User: A phenylalanine sits among methionines and leucines on a helical face of my target, an HTH gntR-type domain-containing protein from Bacillota. How do swaps in a 69-residue minibinder affect its fit there?

Target: MLWQFSGDAPIYSQLIEQIKVGIVSGVFPPGERLPSVRDLATEAGVNPNTMQRALTELERDGLVYSQRTAGRFVTEDKAMIETAKRALAERHITAFLDAMTRLGYQREEVINMLRQEITEGGNGDVSLAV

Starting binder: SEEELDELDEREDAEVEAELDPEDRELYQRLSRKFKDIAKRAGFASPEARYEFRSSYRKFLILFFFILN

Backbone model:
Amino acid sequence: MLWQFSGDAPIYSQLIEQIKVGIVSGVFPPGERLPSVRDLATEAGVNPNTMQRALTELERDGLVYSQRTAGRFVTEDKAMIETAKRALAERHITAFLDAMTRLGYQREEVINMLRQEITEGGNGDVSLAV
Amino acid sequence: SEEELDELDEREDAEVEAELDPEDRELYQRLSRKFKDIAKRAGFASPEARYEFRSSYRKFLILFFFILN
Repeated sequence: MLWQFSGDAPIYSQLIEQIKVGIVSGVFPPGERLPSVRDLATEAGVNPNTMQRALTELERDGLVYSQRTAGRFVTEDKAMIETAKRALAERHITAFLDAMTRLGYQREEVINMLRQEITEGGNGDVSLAV
Repeated sequence: SEEELDELDEREDAEVEAELDPEDRELYQRLSRKFKDIAKRAGFASPEARYEFRSSYRKFLILFFFILN
């Protein structure tokens, strides 16, 4: 699990986001048992109570479910996982574009900037990058 | 401190890069460099604000390379 935290949001909300990334990327496959709260908290370097709160919220979102004595599991509903993937993508893209807009960049400028880097790196026409 | 945030930023990039194959790593490095140059020129009010901007584009890049592929 690739844990990345910033100082611009509460840790528990970042945990929710990072676990969602794990679910939608397949690091935590559909229907599989999640690591314990303690193991996840140790891996992420966070307080177990904070991790518990994050997992409870994921249950409310329907991405995680509990079985009484067996622990917590990733939902088996692949459509729900795909919906979460789209919502996560929209949120990250919006946050990034908002950050660039605050620096004075228009959305089209950002999109063109990204296209240029992907195109130049992908086909060997680097000399035509103007 | 600013030095601690810069070290953390470098470590976080290294962690992402370690998970990418060579071709994707090269693209990540180009995009990351471009956004780092932008952040340097932007004149953020604090090192924390600059780090938060860097975290924003890094999360976007993680999404791009690991989720949307």

Model: That is the target's F96, which the binder meets with its second and third helices. All structures and outcomes here come from computational prediction, not measurement. Each variant is compared with the parent sequence, the best design so far.

User: What does I38R do? Binder I38, in helix 2, rests against target Y105 and M113.

Model: It brings a large predicted loss, with no reliable bound arrangement. A charge is probably hard to accommodate against these greasy side chains.

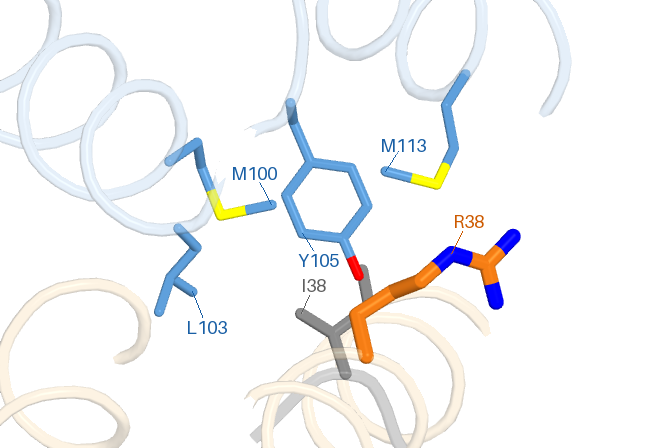
Binder swap I38R near target M100, L103, Y105 and M113, with the old side chain gray, the new one orange and target residues blue. Only one of the repeated predictions is pictured each time, with dashes for its possible hydrogen bonds; a bond that most other predictions lack is treated as absent in the text.

User: And E12Q+F64L? Binder E12 touches target Q4, and F64 touches target I118.

Model: This variant comes out ahead in the prediction and becomes the parent sequence. Q12 still meets Q4, L64 has no lasting contact, and binder F66 now reaches target L2. Either swap could be responsible.

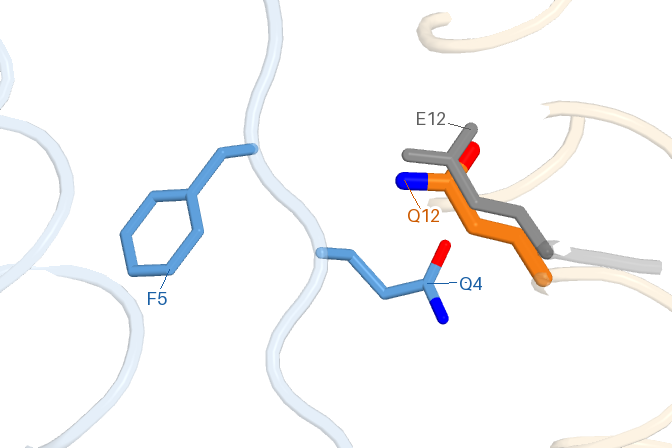
E12Q beside target Q4 and F5.

User: How about A42G+F66D? Binder A42 lies against target L103, and F66 against L2.

Model: Predicted affinity decreases sharply, and the binder's placement becomes uncertain. Glycine may loosen helix 2, while aspartate puts a charge beside a leucine.

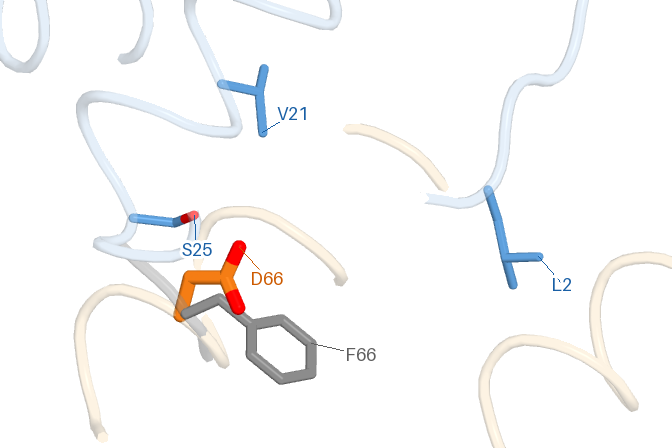
F66D near target L2, V21 and S25.

User: What about F35M? The binder's ring nestles among target F96, M100 and L114.

Model: It scores far below the parent sequence. M35 keeps F96 and M100 but loses L114, suggesting that a flexible chain fills this hollow less well than a broad ring.

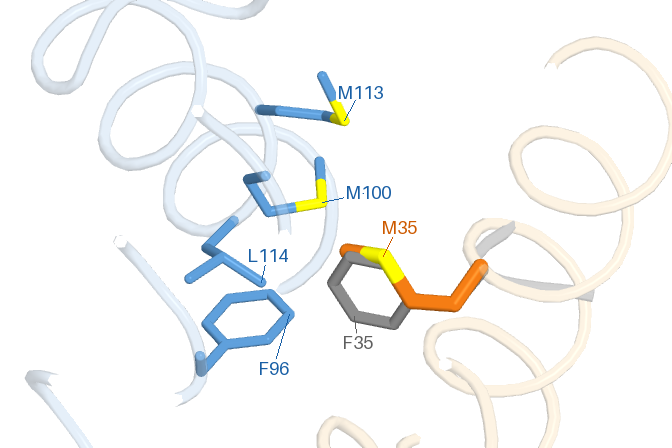
F35M among target F96, M100, M113 and L114.

User: Take E52K+I67W. Binder E52 lies along target S6, G7 and the like-charged D8, hydrogen-bonding to G7's backbone. I67 touches target V21, V24, S25 and K85, with a backbone hydrogen bond to K85.

Model: The pair comes out behind in the prediction. K52 touches only D8, and W67 trades S25 and K85 for L88, A89 and H92. Losing both hydrogen bonds may outweigh any relief of charge repulsion.

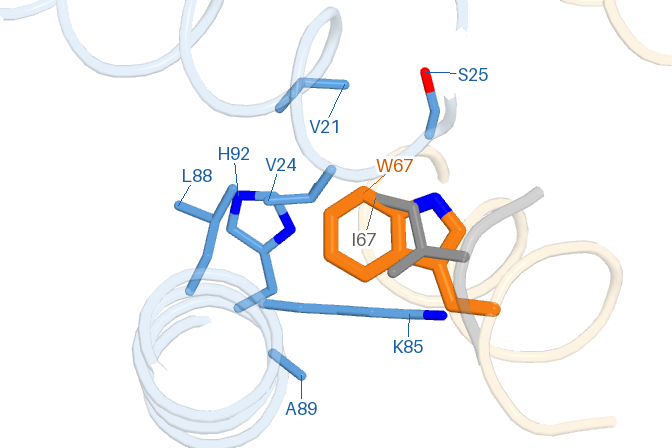
I67W with target V21, V24, S25, K85, L88, A89 and H92.

User: And K34S+Y51F? Binder K34 touches target M113 and forms a salt bridge with E117. Y51 hydrogen-bonds to target F5's backbone.

Model: The predicted loss is large, and no dependable complex emerges. Serine lacks lysine's charge and reach, and phenylalanine lacks tyrosine's hydroxyl, so either missing polar link could matter.

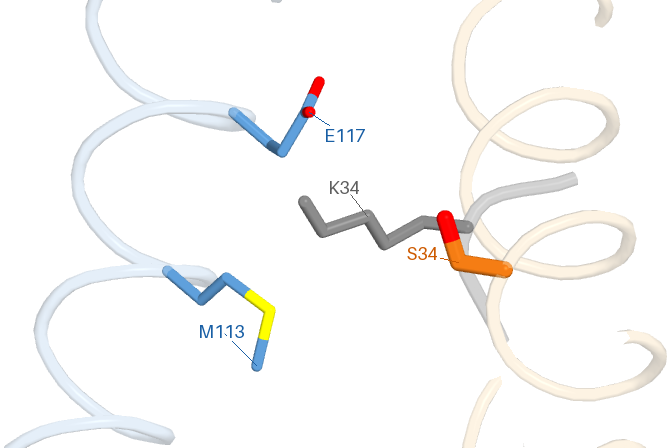
K34S beside target M113 and E117.

User: How does R30F+K59F fare? Binder R30 hydrogen-bonds to the backbone of target E117 and G121, and K59 pairs with target E17.

Model: It falls far behind in the prediction, without a trustworthy placement. Phenylalanine can supply neither interaction, which plausibly explains the drop.

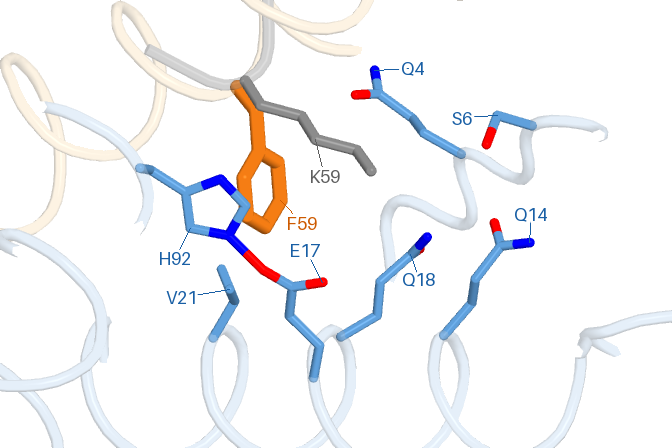
K59F near target Q4, E17, V21 and H92.

User: What about K34E+E52I? Binder K34 pairs with target E117, and E52 runs along target S6 to D8.

Model: Predicted affinity decreases steeply, leaving the binding mode unresolved. E34 would face another acid, and isoleucine has no side-chain hydrogen bond to offer G7. Their separate costs are unknown.

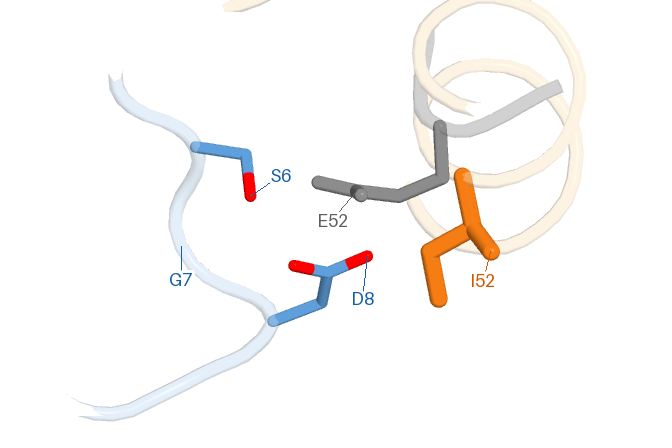
E52I beside target S6, G7 and D8.

User: And S56I? This serine in binder helix 3 only grazes target A95, F96 and A99.

Model: That gives a predicted gain, and I56 joins the parent sequence. It sits snugly against all three residues, probably filling nonpolar space that the small, polar serine leaves open.

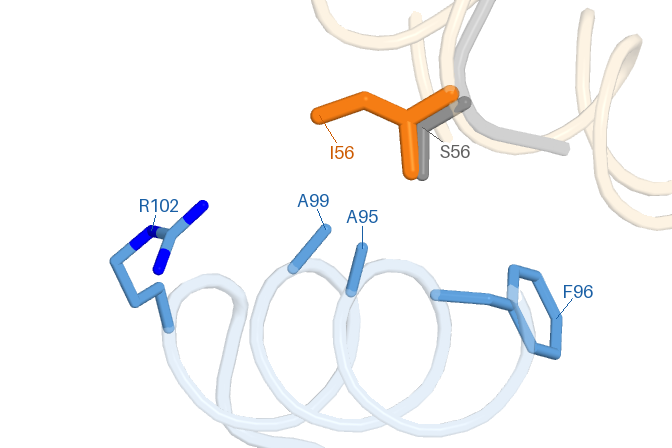
S56I facing target A95, F96, A99 and R102.

User: What does E7A do? Binder E7, in helix 1, makes no consistent target contact.

Model: The prediction is essentially unchanged, so E7 stays. Alanine also stays clear of the target, as suits a position outside the interface.

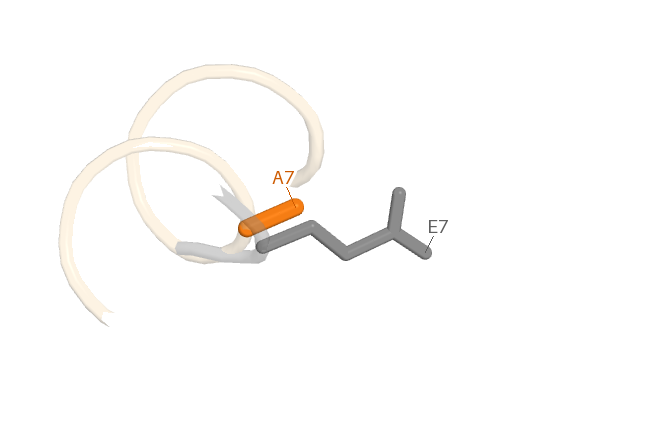
E7A, with no target residue close enough to draw.

User: How about Y51L+L68A? Binder Y51 now just brushes target F5, and L68 skims target K85, A89 and I93.

Model: This scores below the parent sequence. Neither replacement keeps a steady contact. Light touches at the rim may count, though such faint contacts explain little.

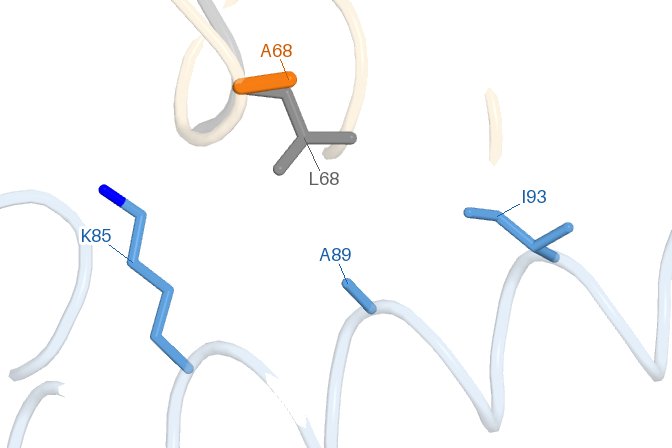
L68A near target K85, A89 and I93.

User: And F35H+I67M? Binder F35 meets target F96, M100 and L114, while I67 sits by target V21, V24, S25 and K85.

Model: The predicted loss is heavy, and the complex is poorly defined. Histidine is likely too polar for that hollow, though methionine's part cannot be separated.

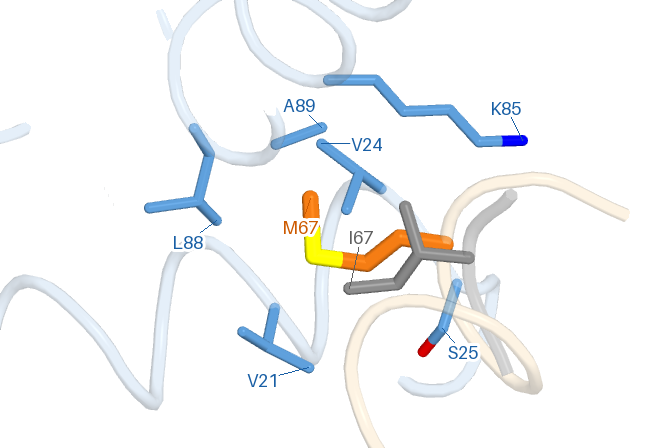
I67M near target V21, V24, S25 and K85.

User: What about L27E+F53K? Binder L27 touches target I118, and F53 covers target A99, M100 and L103.

Model: It scores far lower and has no convincing bound position. Both swaps bring charges onto hydrophobic surface, where shedding water is probably costly.

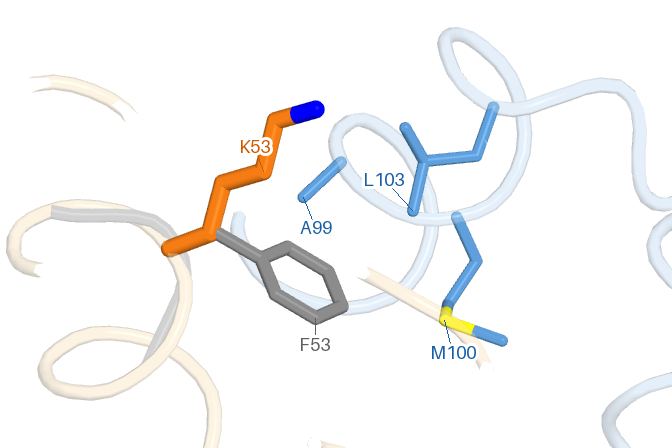
F53K, overlaid on the parent sequence's pose, beside target A99, M100 and L103.

User: Consider R58E+F60L. Binder R58 leans on target Q4, and F60 on target I93, F96 and L114.

Model: Predicted affinity decreases greatly, and the docking becomes unreliable. Leucine may underfill the ring's space, but the charge reversal could also contribute.

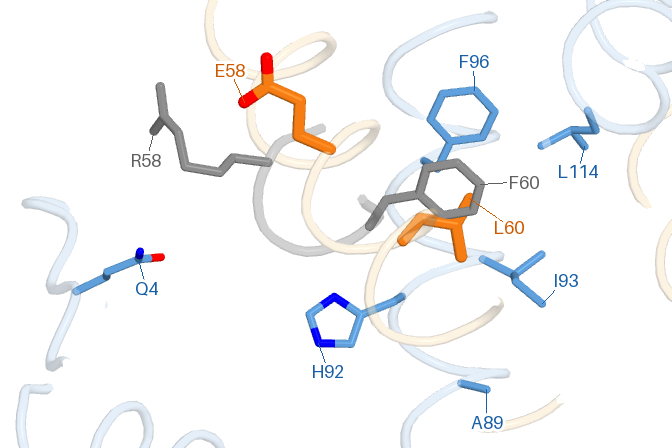
F60L and R58E with target Q4, I93, F96 and L114.

User: And Y57V+I67V? Binder Y57 touches target F96, and I67 contacts target V21, V24, S25 and K85.

Model: Predicted affinity increases, and both valines enter the parent sequence. V57 still meets F96, while V67 keeps V24, K85 and the backbone hydrogen bond. Binder Q12 gains a backbone hydrogen bond to target Q4, and binder I62 shifts from Q4 to L2. Smaller side chains may let helix 3 settle better, but neither swap is isolated.

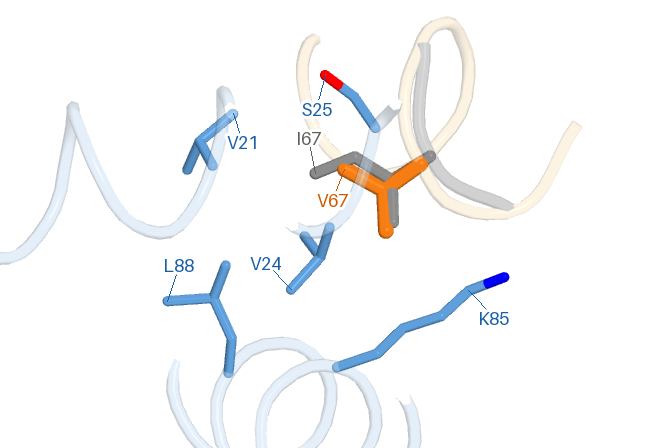
I67V near target V21, V24, S25 and K85.

User: How about F35L+I38F? Binder F35 now touches target F96, M100, M113 and L114, and I38 touches Y105 and M113.

Model: The variant comes out behind in the prediction. F38 adds M100 and a backbone hydrogen bond to Y105, and binder R58 hydrogen-bonds to target Q4. However, L35 loses L114, as M35 does, which may outweigh those additions.

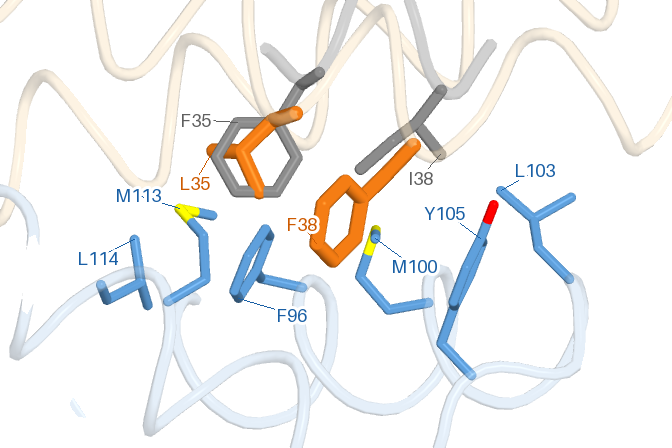
F35L and I38F among target F96, M100, Y105, M113 and L114.

User: What does E19A do? Binder E19, in helix 1, touches target L2.

Model: It scores about level, so E19 remains. Alanine touches L2 too, suggesting that this contact does not need the acid.

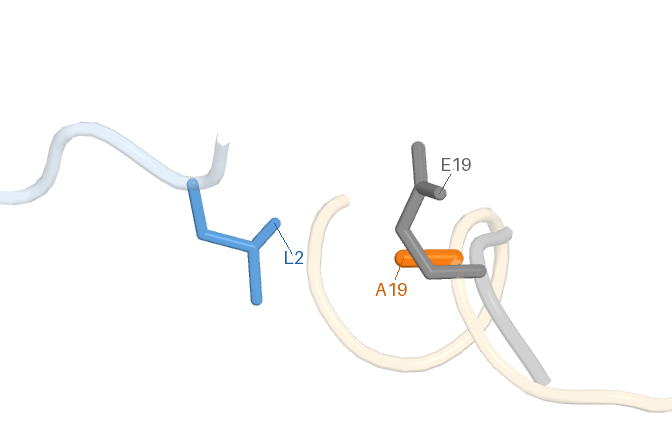
E19A beside target L2.

User: Which design is best overall, and what does this target want?

Model: The best carries E12Q+S56I+Y57V+F64L+I67V. It scores far above the start, with a confidently modelled interface.

Final binder: SEEELDELDERQDAEVEAELDPEDRELYQRLSRKFKDIAKRAGFASPEARYEFRSIVRKFLILLFFVLN

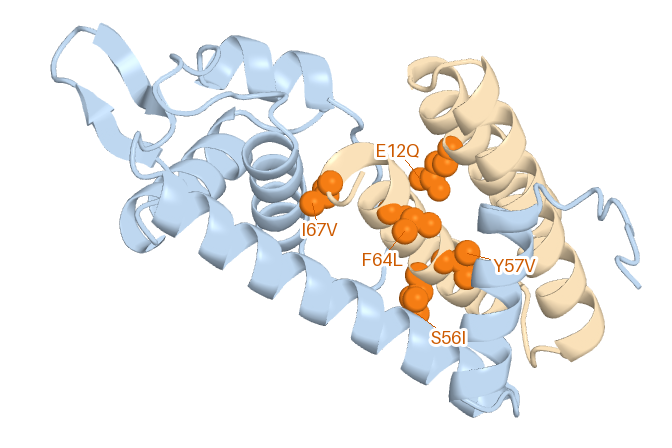
The whole final complex, with the target pale blue, the binder pale orange and side chains that differ from the start as orange spheres.

The predictions favor a fitted hydrophobic core around target F96, M100 and L114. Single swaps give the clearest evidence, supporting phenylalanine at binder 35, isoleucine over serine at 56, and isoleucine over arginine at 38. Paired swaps suggest keeping binder F53 and F60 in that core, with nonpolar L27, A42 and F66 around it.

At the rim, also judging from pairs, they favor binder R30 and K34 near target E117, K59 opposite E17, and compact valines at 57 and 67, the latter keeping its backbone hydrogen bond to target K85. Binder positions 7 and 19 tolerate alanine. The changes to avoid are charges on the hydrophobic face, loss of the rim's salt bridges, and replacements at 35 that no longer reach target L114.